# Side-chain recognition between a minibinder and a cyanobacterial methyltransferase

Target, a methyltransferase family protein from Cyanobacteriota: MSAFPLQVVGAFGRHAADYEGQAGLQRGIAWRLARLCRDLPAPPPGAPRADLGAGSGLLSRALLHHCPGLAGRPLLQLDLCPELLARNPLATAGPEPLVWDLNGGLPAALEPAGLLVSSFALQWLEAPAQELERWGRALAPGGWLALAVPVRGSFPQWHQAAAAAGVPCTALELPDADELIGALDRAGLATTLQQRLRFSRPAGNGLATLRRLRDLGAGSSRTAPLSPAQLRRLLRHWPCGAAISWDVLLLVGRRIA

Starting binder, 63 residues: MTLILLVRFPDGEIWRLEIEATSRAEVNRLLREFDDDLRLNAEGTAVYKSDDDGIQVIEARVR

Here is the predicted structure of the unmutated complex.
């Protein structure tokens, strides 16, 4: 396992007890994605189903609420962070969860899959579009994939403050939405839902924004940490009261035949 | 056109949400994805209290 997945797991693990209280955006987006899936056809019977990067189970719980046709068969909970899985009610009351590094692909037992779902996990992988294409190719005929993921264009306020301060931006590099849409096409899926949503809110200040990401466990970056002087310059150039924005892509794709 | 929403997330925080749309019919379909009873009025606005535990719509308009 490379160093970055270990860093990400460590951060989520240290903050796992507080995750659900801090993950309002993730919960709301999981509920919207699940509601959008409520009229989709049932996945092929007998084909395995998994939540990829399940964490504490926000998306799977939302799916069981909005899509009662999915009840009665397991949705395998996969995550690299055992501390989040320990707080996942579906993982503790149902089939044994799998601690798994998705950078290495899917477990072979999932192929061919009837249902693959993922929310706010794909952006952490080394090659998100490549892995999404693999997930799509793993689907059985009649299977489908549902995804929610933050994409490039998020945090323009942070990037602008870093540029103005002359310091590197340490925000996680997010995948390009068009590359992810293209991945579904290359996997041979029919895209049945494609929405791009921009969420914005007043952030108070840059420190509050950075602290919130840290407290969620989502503060990891492949960029070296700023020095104290660089951080002070960043915060000085972060306008007070500036909005913070997330660009979120929702995708649903289906393998027809 | 752009559907602009004021929404409340499950943690109580209020966010502005923007979604691109191509027609008024698409806007009304997008609103029903949040709550089956949401529609824009003749002025292109809606004020609403949603009971959904997920993303609760407070206000909607088109630009």
């Amino acid at each position: 396992m490379s160093a970055f997945p270990l860093q990400v797991v460590g951060a989520f693990g240290r903050h796992a007890a507080d995750y659900e209280g801090q993950a309002g955006l993730q919960r709301g987006i999981a509920w919207r994605l699940a509601r959008l899936c409520r009229d989709l056809p049932a996945p092929p019977p007998g084909a395995p189903r998994a939540d990829l990067g399940a964490g504490s189970g926000l998306l799977s719980r939302a799916l069981l609420h909005h899509c009662p046709g999915l009840a009665g068969r397991p949705l395998l909970q996969l995550d690299l962070c055992p501390e989040l899985l320990a707080r996942n009610p579906l993982a503790t009351a149902g089939p044994e969860p799998l601690v798994w590094d998705l950078n290495g692909g899917l477990p072979a037992a999932l192929e061919p899959a009837g249902l693959l779902v993922s929310s706010f996990a794909l952006q952490w992988l080394e090659a998100p579009a490549q892995e999404l294409e693999r997930w799509g190719r793993a689907l059985a005929p009649g299977g489908w994939l549902a995804l929610a993921v933050p994409v490039r264009g998020s945090f323009p306020q942070w990037h602008q403050a870093a540029a103005a301060a002359g310091v590197p931006c340490t925000a996680l590099e997010l995948p390009d939405a068009d590359e992810l849409i293209g991945a579904l096409d290359r996997a041979g899926l029919a895209t049945t839902l494609q929405q791009r949503l921009r969420f914005s809110r007043p952030a108070g200040n840059g420190l509050a924004t950075l602290r919130r990401l840290r407290d969620l466990g989502a503060g990891s970056s492949r960029t070296a940490p700023l020095s104290p002087a660089q951080l002070r310059r960043l915060l000085r150039h972060w306008p007070c009261g500036a909005a913070i924005s997330w660009d979120v892509l929702l995708l649903v794709g289906r393998r027809i035949a | 056109m752009t559907l602009i929403l004021l929404v409340r997330f499950p943690d109580g925080e209020i966010w502005r949400l923007e979604i691109e749309a191509t027609s008024r019919a698409e806007v009304n379909r997008l609103l029903r994805e949040f709550d089956d009873d949401l529609r824009l009025n003749a002025e292109g606005t809606a004020v609403y209290k949603s009971d959904d535990d997920g993303i609760q719509v407070i206000e909607a308009r088109v630009r």

The site combined a helical face of the target, including G24, L25, R27, G28, W31, R32, R35 and L36, with a strand running from Q195 to R201. The binder's second strand paired with that strand through backbone hydrogen bonds, while binder F9, W15, L17 and I19 covered the nonpolar surface around target L197 and F199. The binder's helix and the loop after it faced target R32 and R35.

All structures and effects on binding described here were computed, not measured. Each step was compared with the baseline, the best design up to that point.

## 1. Position 33

Changing E to Q at position 33, in the binder's helix, left predicted binding essentially unchanged, and E33 stayed. The salt bridge to target R32 became a hydrogen bond, while contacts with target R35, L36 and Q195 survived. A neutral amide of similar shape could apparently stand in for the acid.

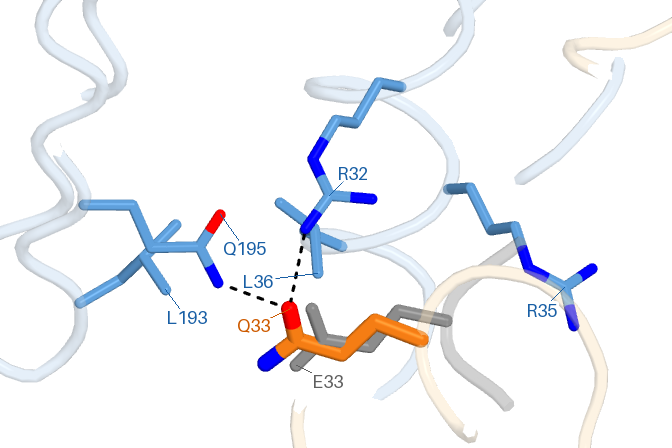
E to Q at position 33 near target R32, R35, L36 and Q195, with the old side chain gray, the new one orange and target residues blue. These views use one predicted model apiece and draw its polar contacts as dashes; the text goes by what most predictions agree on, which may be fewer bonds.

## 2. Positions 9, 33 and 34

F to W at position 9, E to R at 33 and F to D at 34 were together disfavored by the calculation. On the first strand, binder W9 reached target G24 and G28 but left L25. Binder R33 lost the links to target R32 and Q195, bringing positive charge to an arginine-rich surface. Binder D34 replaced ring packing on target R32 with a salt bridge, which did not rescue the combination.

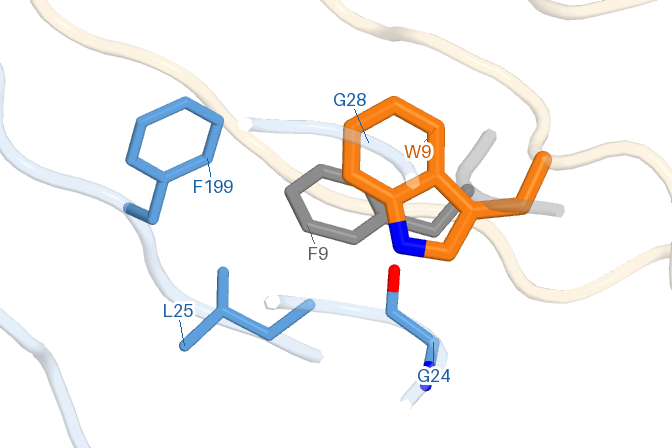
F to W at position 9, with target G24, L25, G28 and F199.

## 3. Positions 33, 34 and 53

A variant with E to L at position 33, F to L at 34 and D to N at 53 ranked far worse. Binder L33 still touched target L36 but could not form side-chain bonds with R32 or Q195, and binder L34 no longer rested against that arginine. Loop position 53 had only grazed target R27, so the two helix substitutions were the likelier cause.

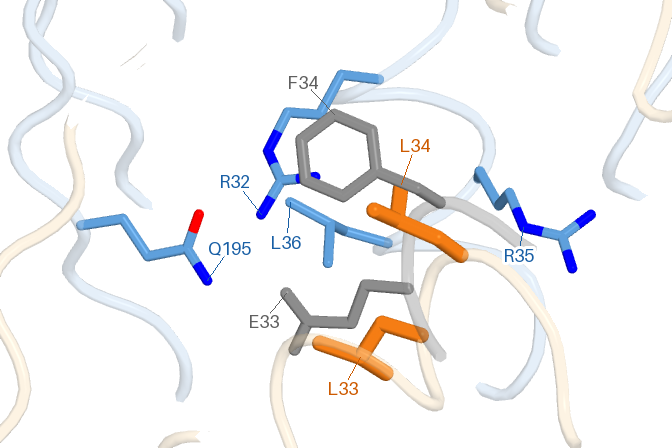
E to L at position 33 and F to L at 34, with target R32, R35, L36 and Q195.

## 4. Positions 17 and 35

L to W at position 17 with D to Q at 35 was predicted to diminish binding greatly. On the pairing strand, binder L17 had lain against target L197 and F199. Tryptophan kept F199 but left L197 for G28 and R32, and binder F9 lost its hold on target L25 and F199. Position 35 remained peripheral, suggesting that the bulky indole had disrupted the nonpolar center.

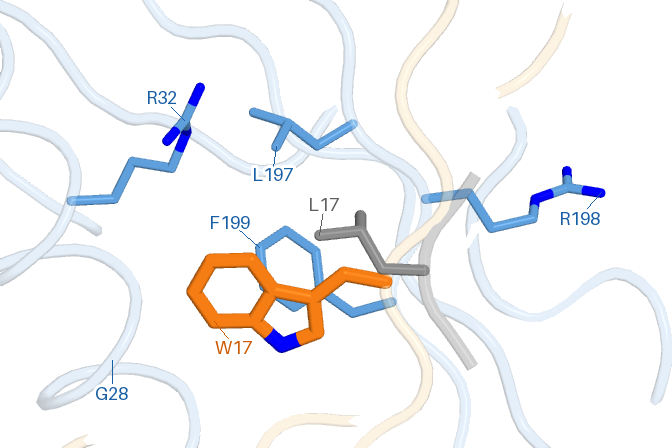
L to W at position 17, with target G28, R32, L197 and F199.

## 5. Positions 33 and 36

The calculation disfavored E to Y at position 33 combined with D to G at 36. Of the binder glutamate's contacts, tyrosine kept only that with target L36. Glycine removed the loop's salt bridges to target R35 and R38. Either substitution might have been responsible.

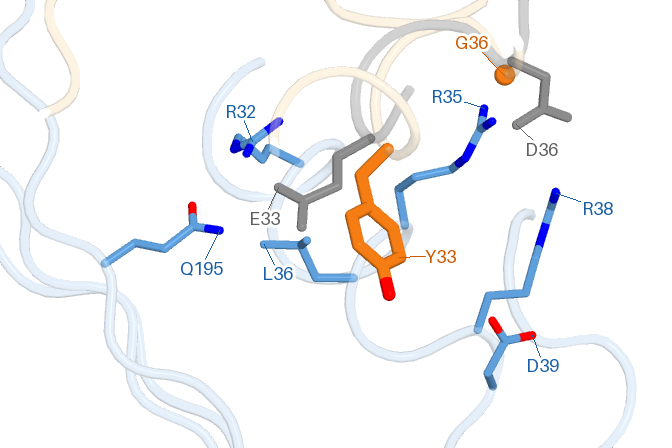
E to Y at position 33 and D to G at 36, with target R32, R35, L36, R38 and Q195.

## 6. Positions 11 and 18

With D to L at position 11 and E to I at 18, the design ranked worse. Binder L11 extended its loop's contact from target G24 to G21 and Q22, but nearby binder E13 lost its salt bridge to target R201. Binder I18 kept the backbone bond to target R198. The wider contact may not have repaid the lost charge pair.

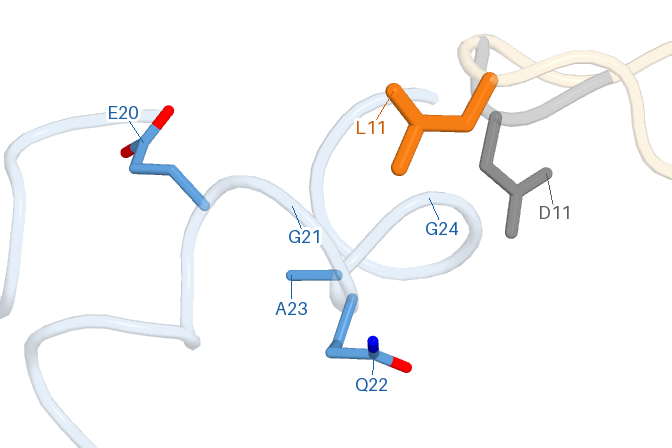
D to L at position 11, with target G21, Q22 and G24.

## 7. Position 34

F to V at position 34 was predicted to diminish binding. The binder's phenyl ring had lain against target R32, whereas valine only skimmed W31, R32 and R35. Binder P10 and D11 also lost contacts with the target helix. An aromatic face can shelter an arginine's long side chain and attract its charge, and valine probably offered too little of either.

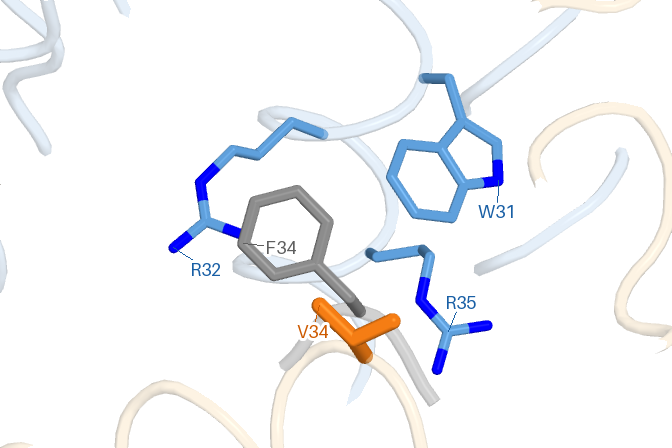
F to V at position 34, with target W31, R32 and R35.

## 8. Positions 10, 14 and 36

P to S at position 10, I to L at 14 and D to E at 36 were favored by the calculation, and all three entered the baseline. The contacts did not explain the gain. Binder S10 gave up proline's packing against target R27 and G28, binder L14 remained marginal to target R201, and binder E36 lacked the aspartate's salt bridges.

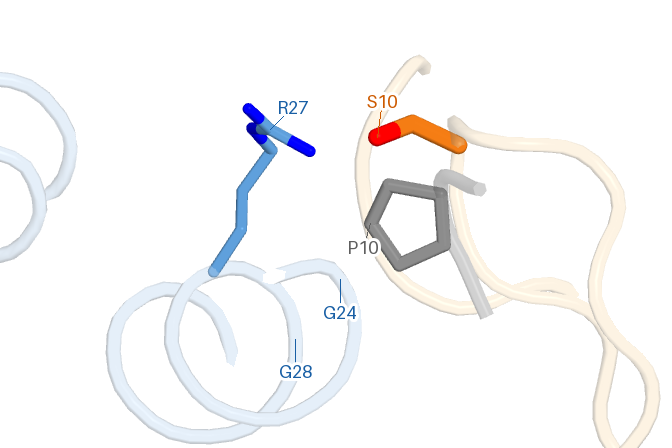
P to S at position 10, with target G24, R27 and G28.

## 9. Position 36

E to Q at position 36 ranked about level with the baseline and was not kept. The binder's glutamate had only brushed target R35, and glutamine made no lasting contact, so there was apparently little to lose.

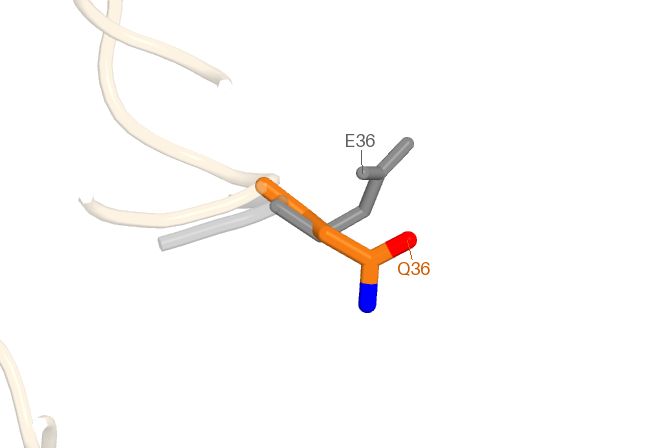
E to Q at position 36, with no target residue near enough to be drawn.

## 10. Positions 13 and 17

Combining E to L at position 13 with L to D at 17 ranked far worse, and the complex could not be modelled reliably. In the baseline, binder E13 paired with target R201, and binder L17 met target L197 and F199. The variant plausibly suffered from losing a salt bridge, putting charge on a nonpolar patch, or both.

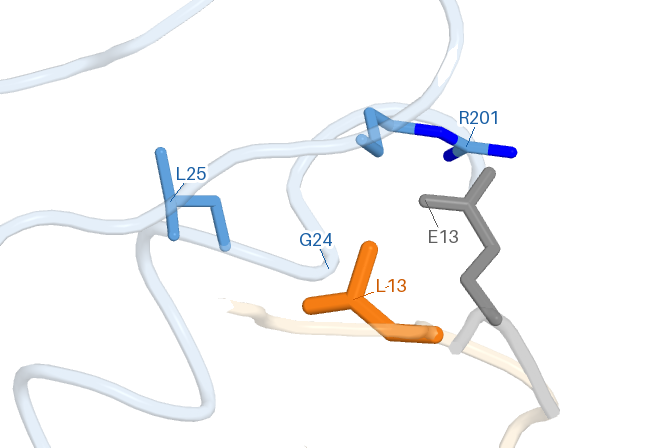
E to L at position 13, with the variant laid onto the earlier design's pose beside target G24, L25 and R201.

## 11. Position 17

L to V at position 17 was predicted to boost binding and was carried forward. Valine retained both of leucine's partners, target L197 and F199, and binder I55 gained contact with target R32. Valine is well suited to strands, and its smaller size may have let the surfaces settle together. This reading also fitted the poorer variants carrying tryptophan or aspartate here.

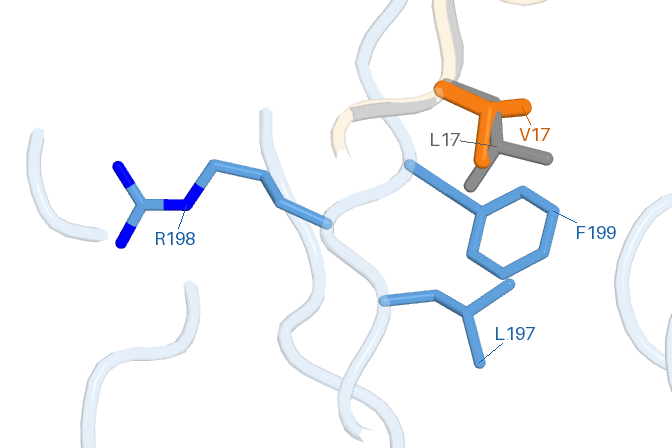
L to V at position 17, with target L197, R198 and F199.

## 12. Position 36

Tried on the new baseline, E to Q at position 36 again made no clear difference to predicted binding, and E36 remained. This time the binder's glutamate had a salt bridge to target R38, which glutamine lost. That peripheral charge pair seemed to contribute little.

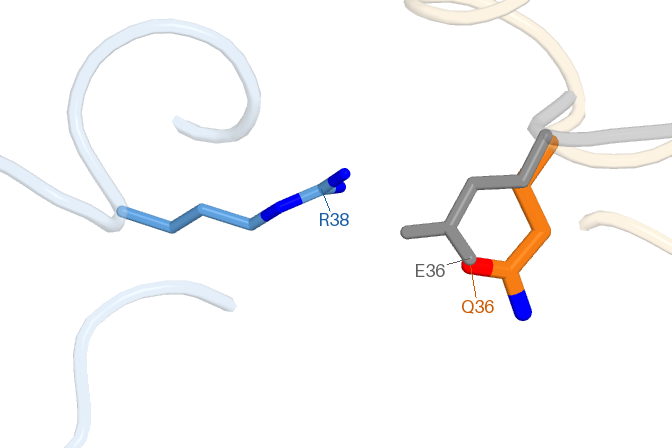
E to Q at position 36, with target R38.

## 13. Position 34

The calculation disfavored F to L at position 34. Leucine made only glancing contact with target R32 and R35, and binder E36 lost its bridge to target R38. As with valine, nonpolar character alone appeared unable to replace a ring against target R32.

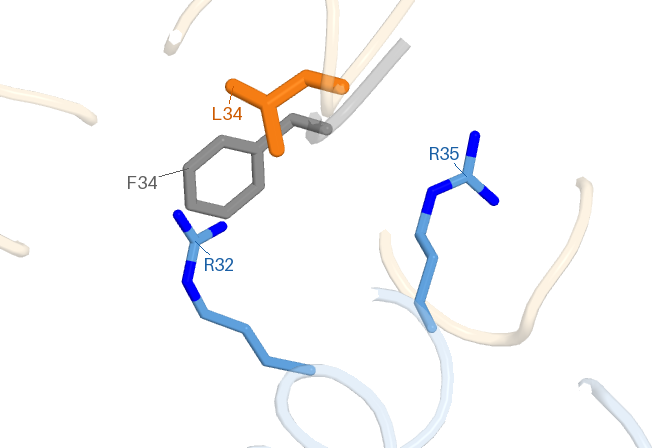
F to L at position 34, with target R32 and R35.

## 14. Positions 16, 34 and 55

R to I at position 16, F to H at 34 and I to M at 55 together ranked worse. Binder I16 preserved the backbone bond to target S200. Binder H34 exchanged packing on target R32 for a hydrogen bond, and M55, on the binder's fourth strand, largely withdrew from target W31 and R32. Looser packing against the target helix was a plausible cause, though no substitution was isolated.

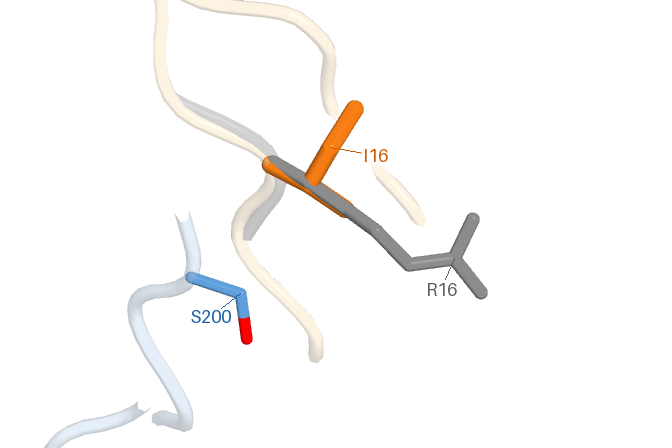
R to I at position 16, with target S200.

## 15. Positions 34 and 54

F to W at position 34 with G to E at 54 was predicted to boost binding, and both joined the baseline. Tryptophan kept an aromatic face against target R32, and binder E33 gained a backbone hydrogen bond to that residue. In the loop, binder E54 lay against target W31, which glycine had scarcely reached. Either larger side chain could have supplied the gain.

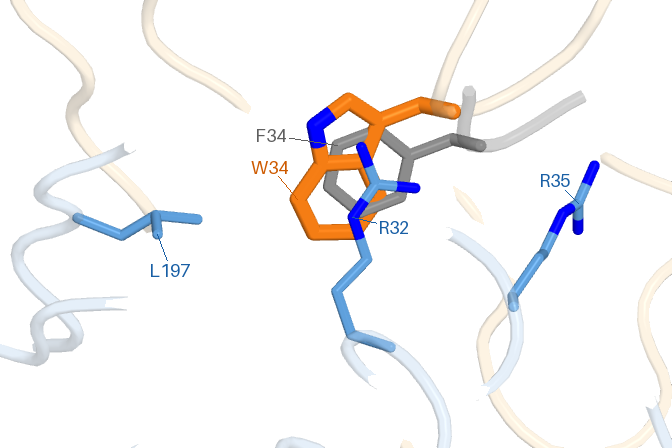
F to W at position 34, with target R32, R35 and L197.

## 16. Position 46

A to G at position 46, on the binder's third strand, ranked better and was adopted. Neither residue made sustained contact with the target, so the effect was presumably indirect. Binder S10 gained a hydrogen bond and binder E54 a salt bridge, both to target R27, while binder D52 lost a hydrogen bond to target W31. Removing the methyl group may have allowed the loops to shift.

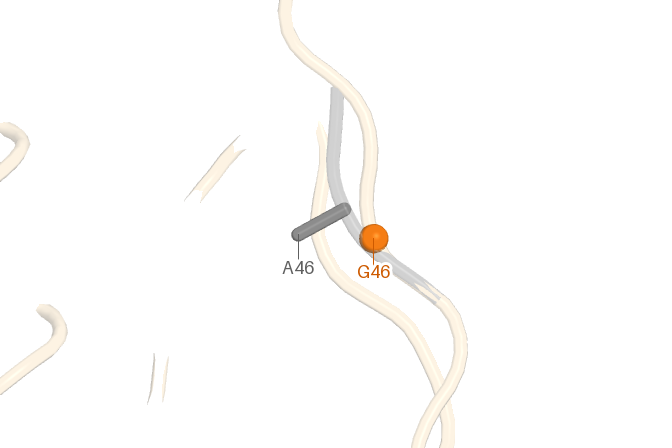
A to G at position 46, with no target residue near enough to be drawn.

## 17. Position 9

F to N at position 9 was disfavored by the calculation. The binder's ring had covered target L25, G28 and F199, while asparagine only approached G24 and R27. New polar links, from binder D11 to target R27 and binder D52 to target W31, apparently could not offset the lost nonpolar packing.

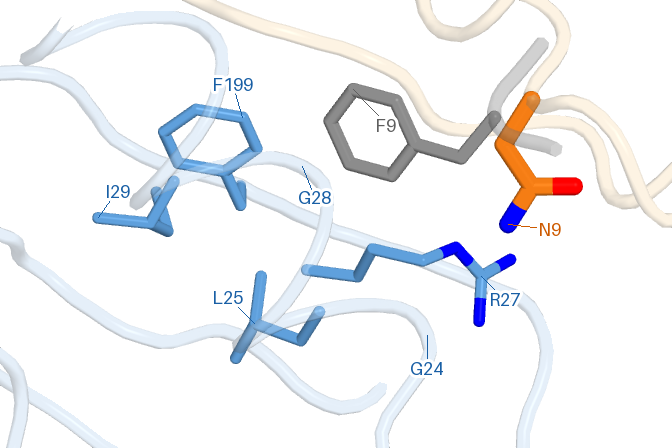
F to N at position 9, with target G24, L25, R27, G28 and F199.

## 18. Position 34

W to Y at position 34 was predicted to diminish binding. In this baseline, binder W34 spanned target R32 and L197. Tyrosine kept R32 and added a hydrogen bond to it, but missed L197, and the bonds from binder S10 and E54 to target R27 disappeared. The larger indole probably bridged the target's helix and strand better.

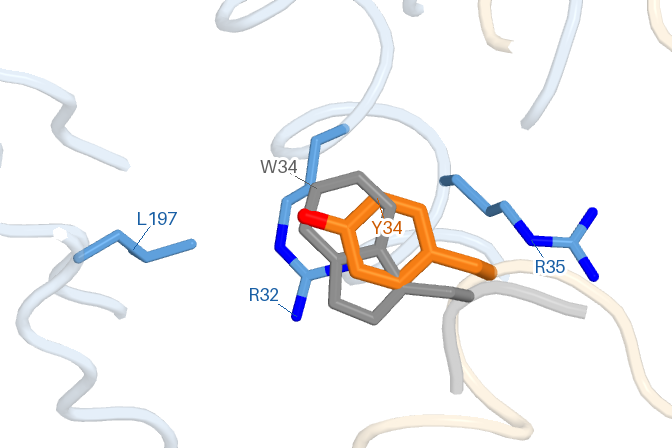
W to Y at position 34, with target R32, R35 and L197.

## What the predictions favor

The best design emerged from step 16, ranking far better than the start with a confidently predicted interface. It carried S10, L14, V17, W34, E36, G46 and E54.

Final binder: MTLILLVRFSDGELWRVEIEATSRAEVNRLLREWDEDLRLNAEGTGVYKSDDDEIQVIEARVR

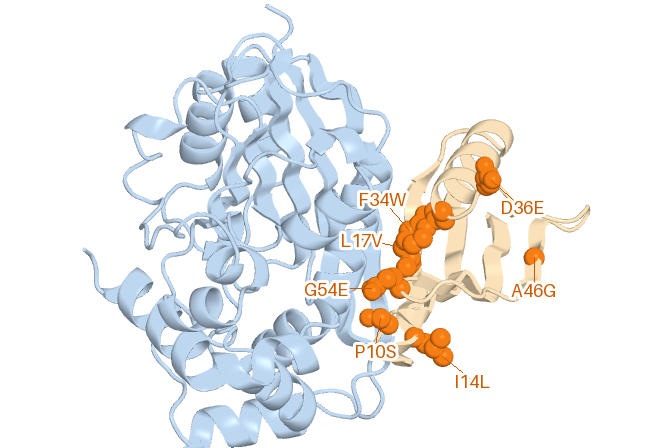
The final complex, with the target pale blue, the binder pale orange and side chains that differ from the start as orange spheres.

The predictions favored a nonpolar center beside paired strands. Binder R16 and E18 bonded through their backbones to target S200 and R198. Around target L25, L197 and F199, the preferred binder residues were phenylalanine at 9 and compact valine at 17, alongside W15 and I19, which were never varied. Against the target helix, they favored a large aromatic at binder position 34, with tryptophan reaching both R32 and L197, and retained I55 beside target W31 and R32.

Polar binder residues met the surrounding arginines: E13 at target R201, S10 and E54 at target R27, and glutamate or glutamine at 33 bonding to target R32 and Q195. Charge at binder position 36 appeared dispensable, and G46 seemed to help indirectly.

The calculations argued against a small polar residue at binder position 9 and aliphatic residues at 34. Less certainly, because these came in combinations, they argued against bulk or charge at 17 and leucine, tyrosine or arginine at 33. Variants that gained polar bonds while giving up packing at 9 or 34 consistently ranked worse.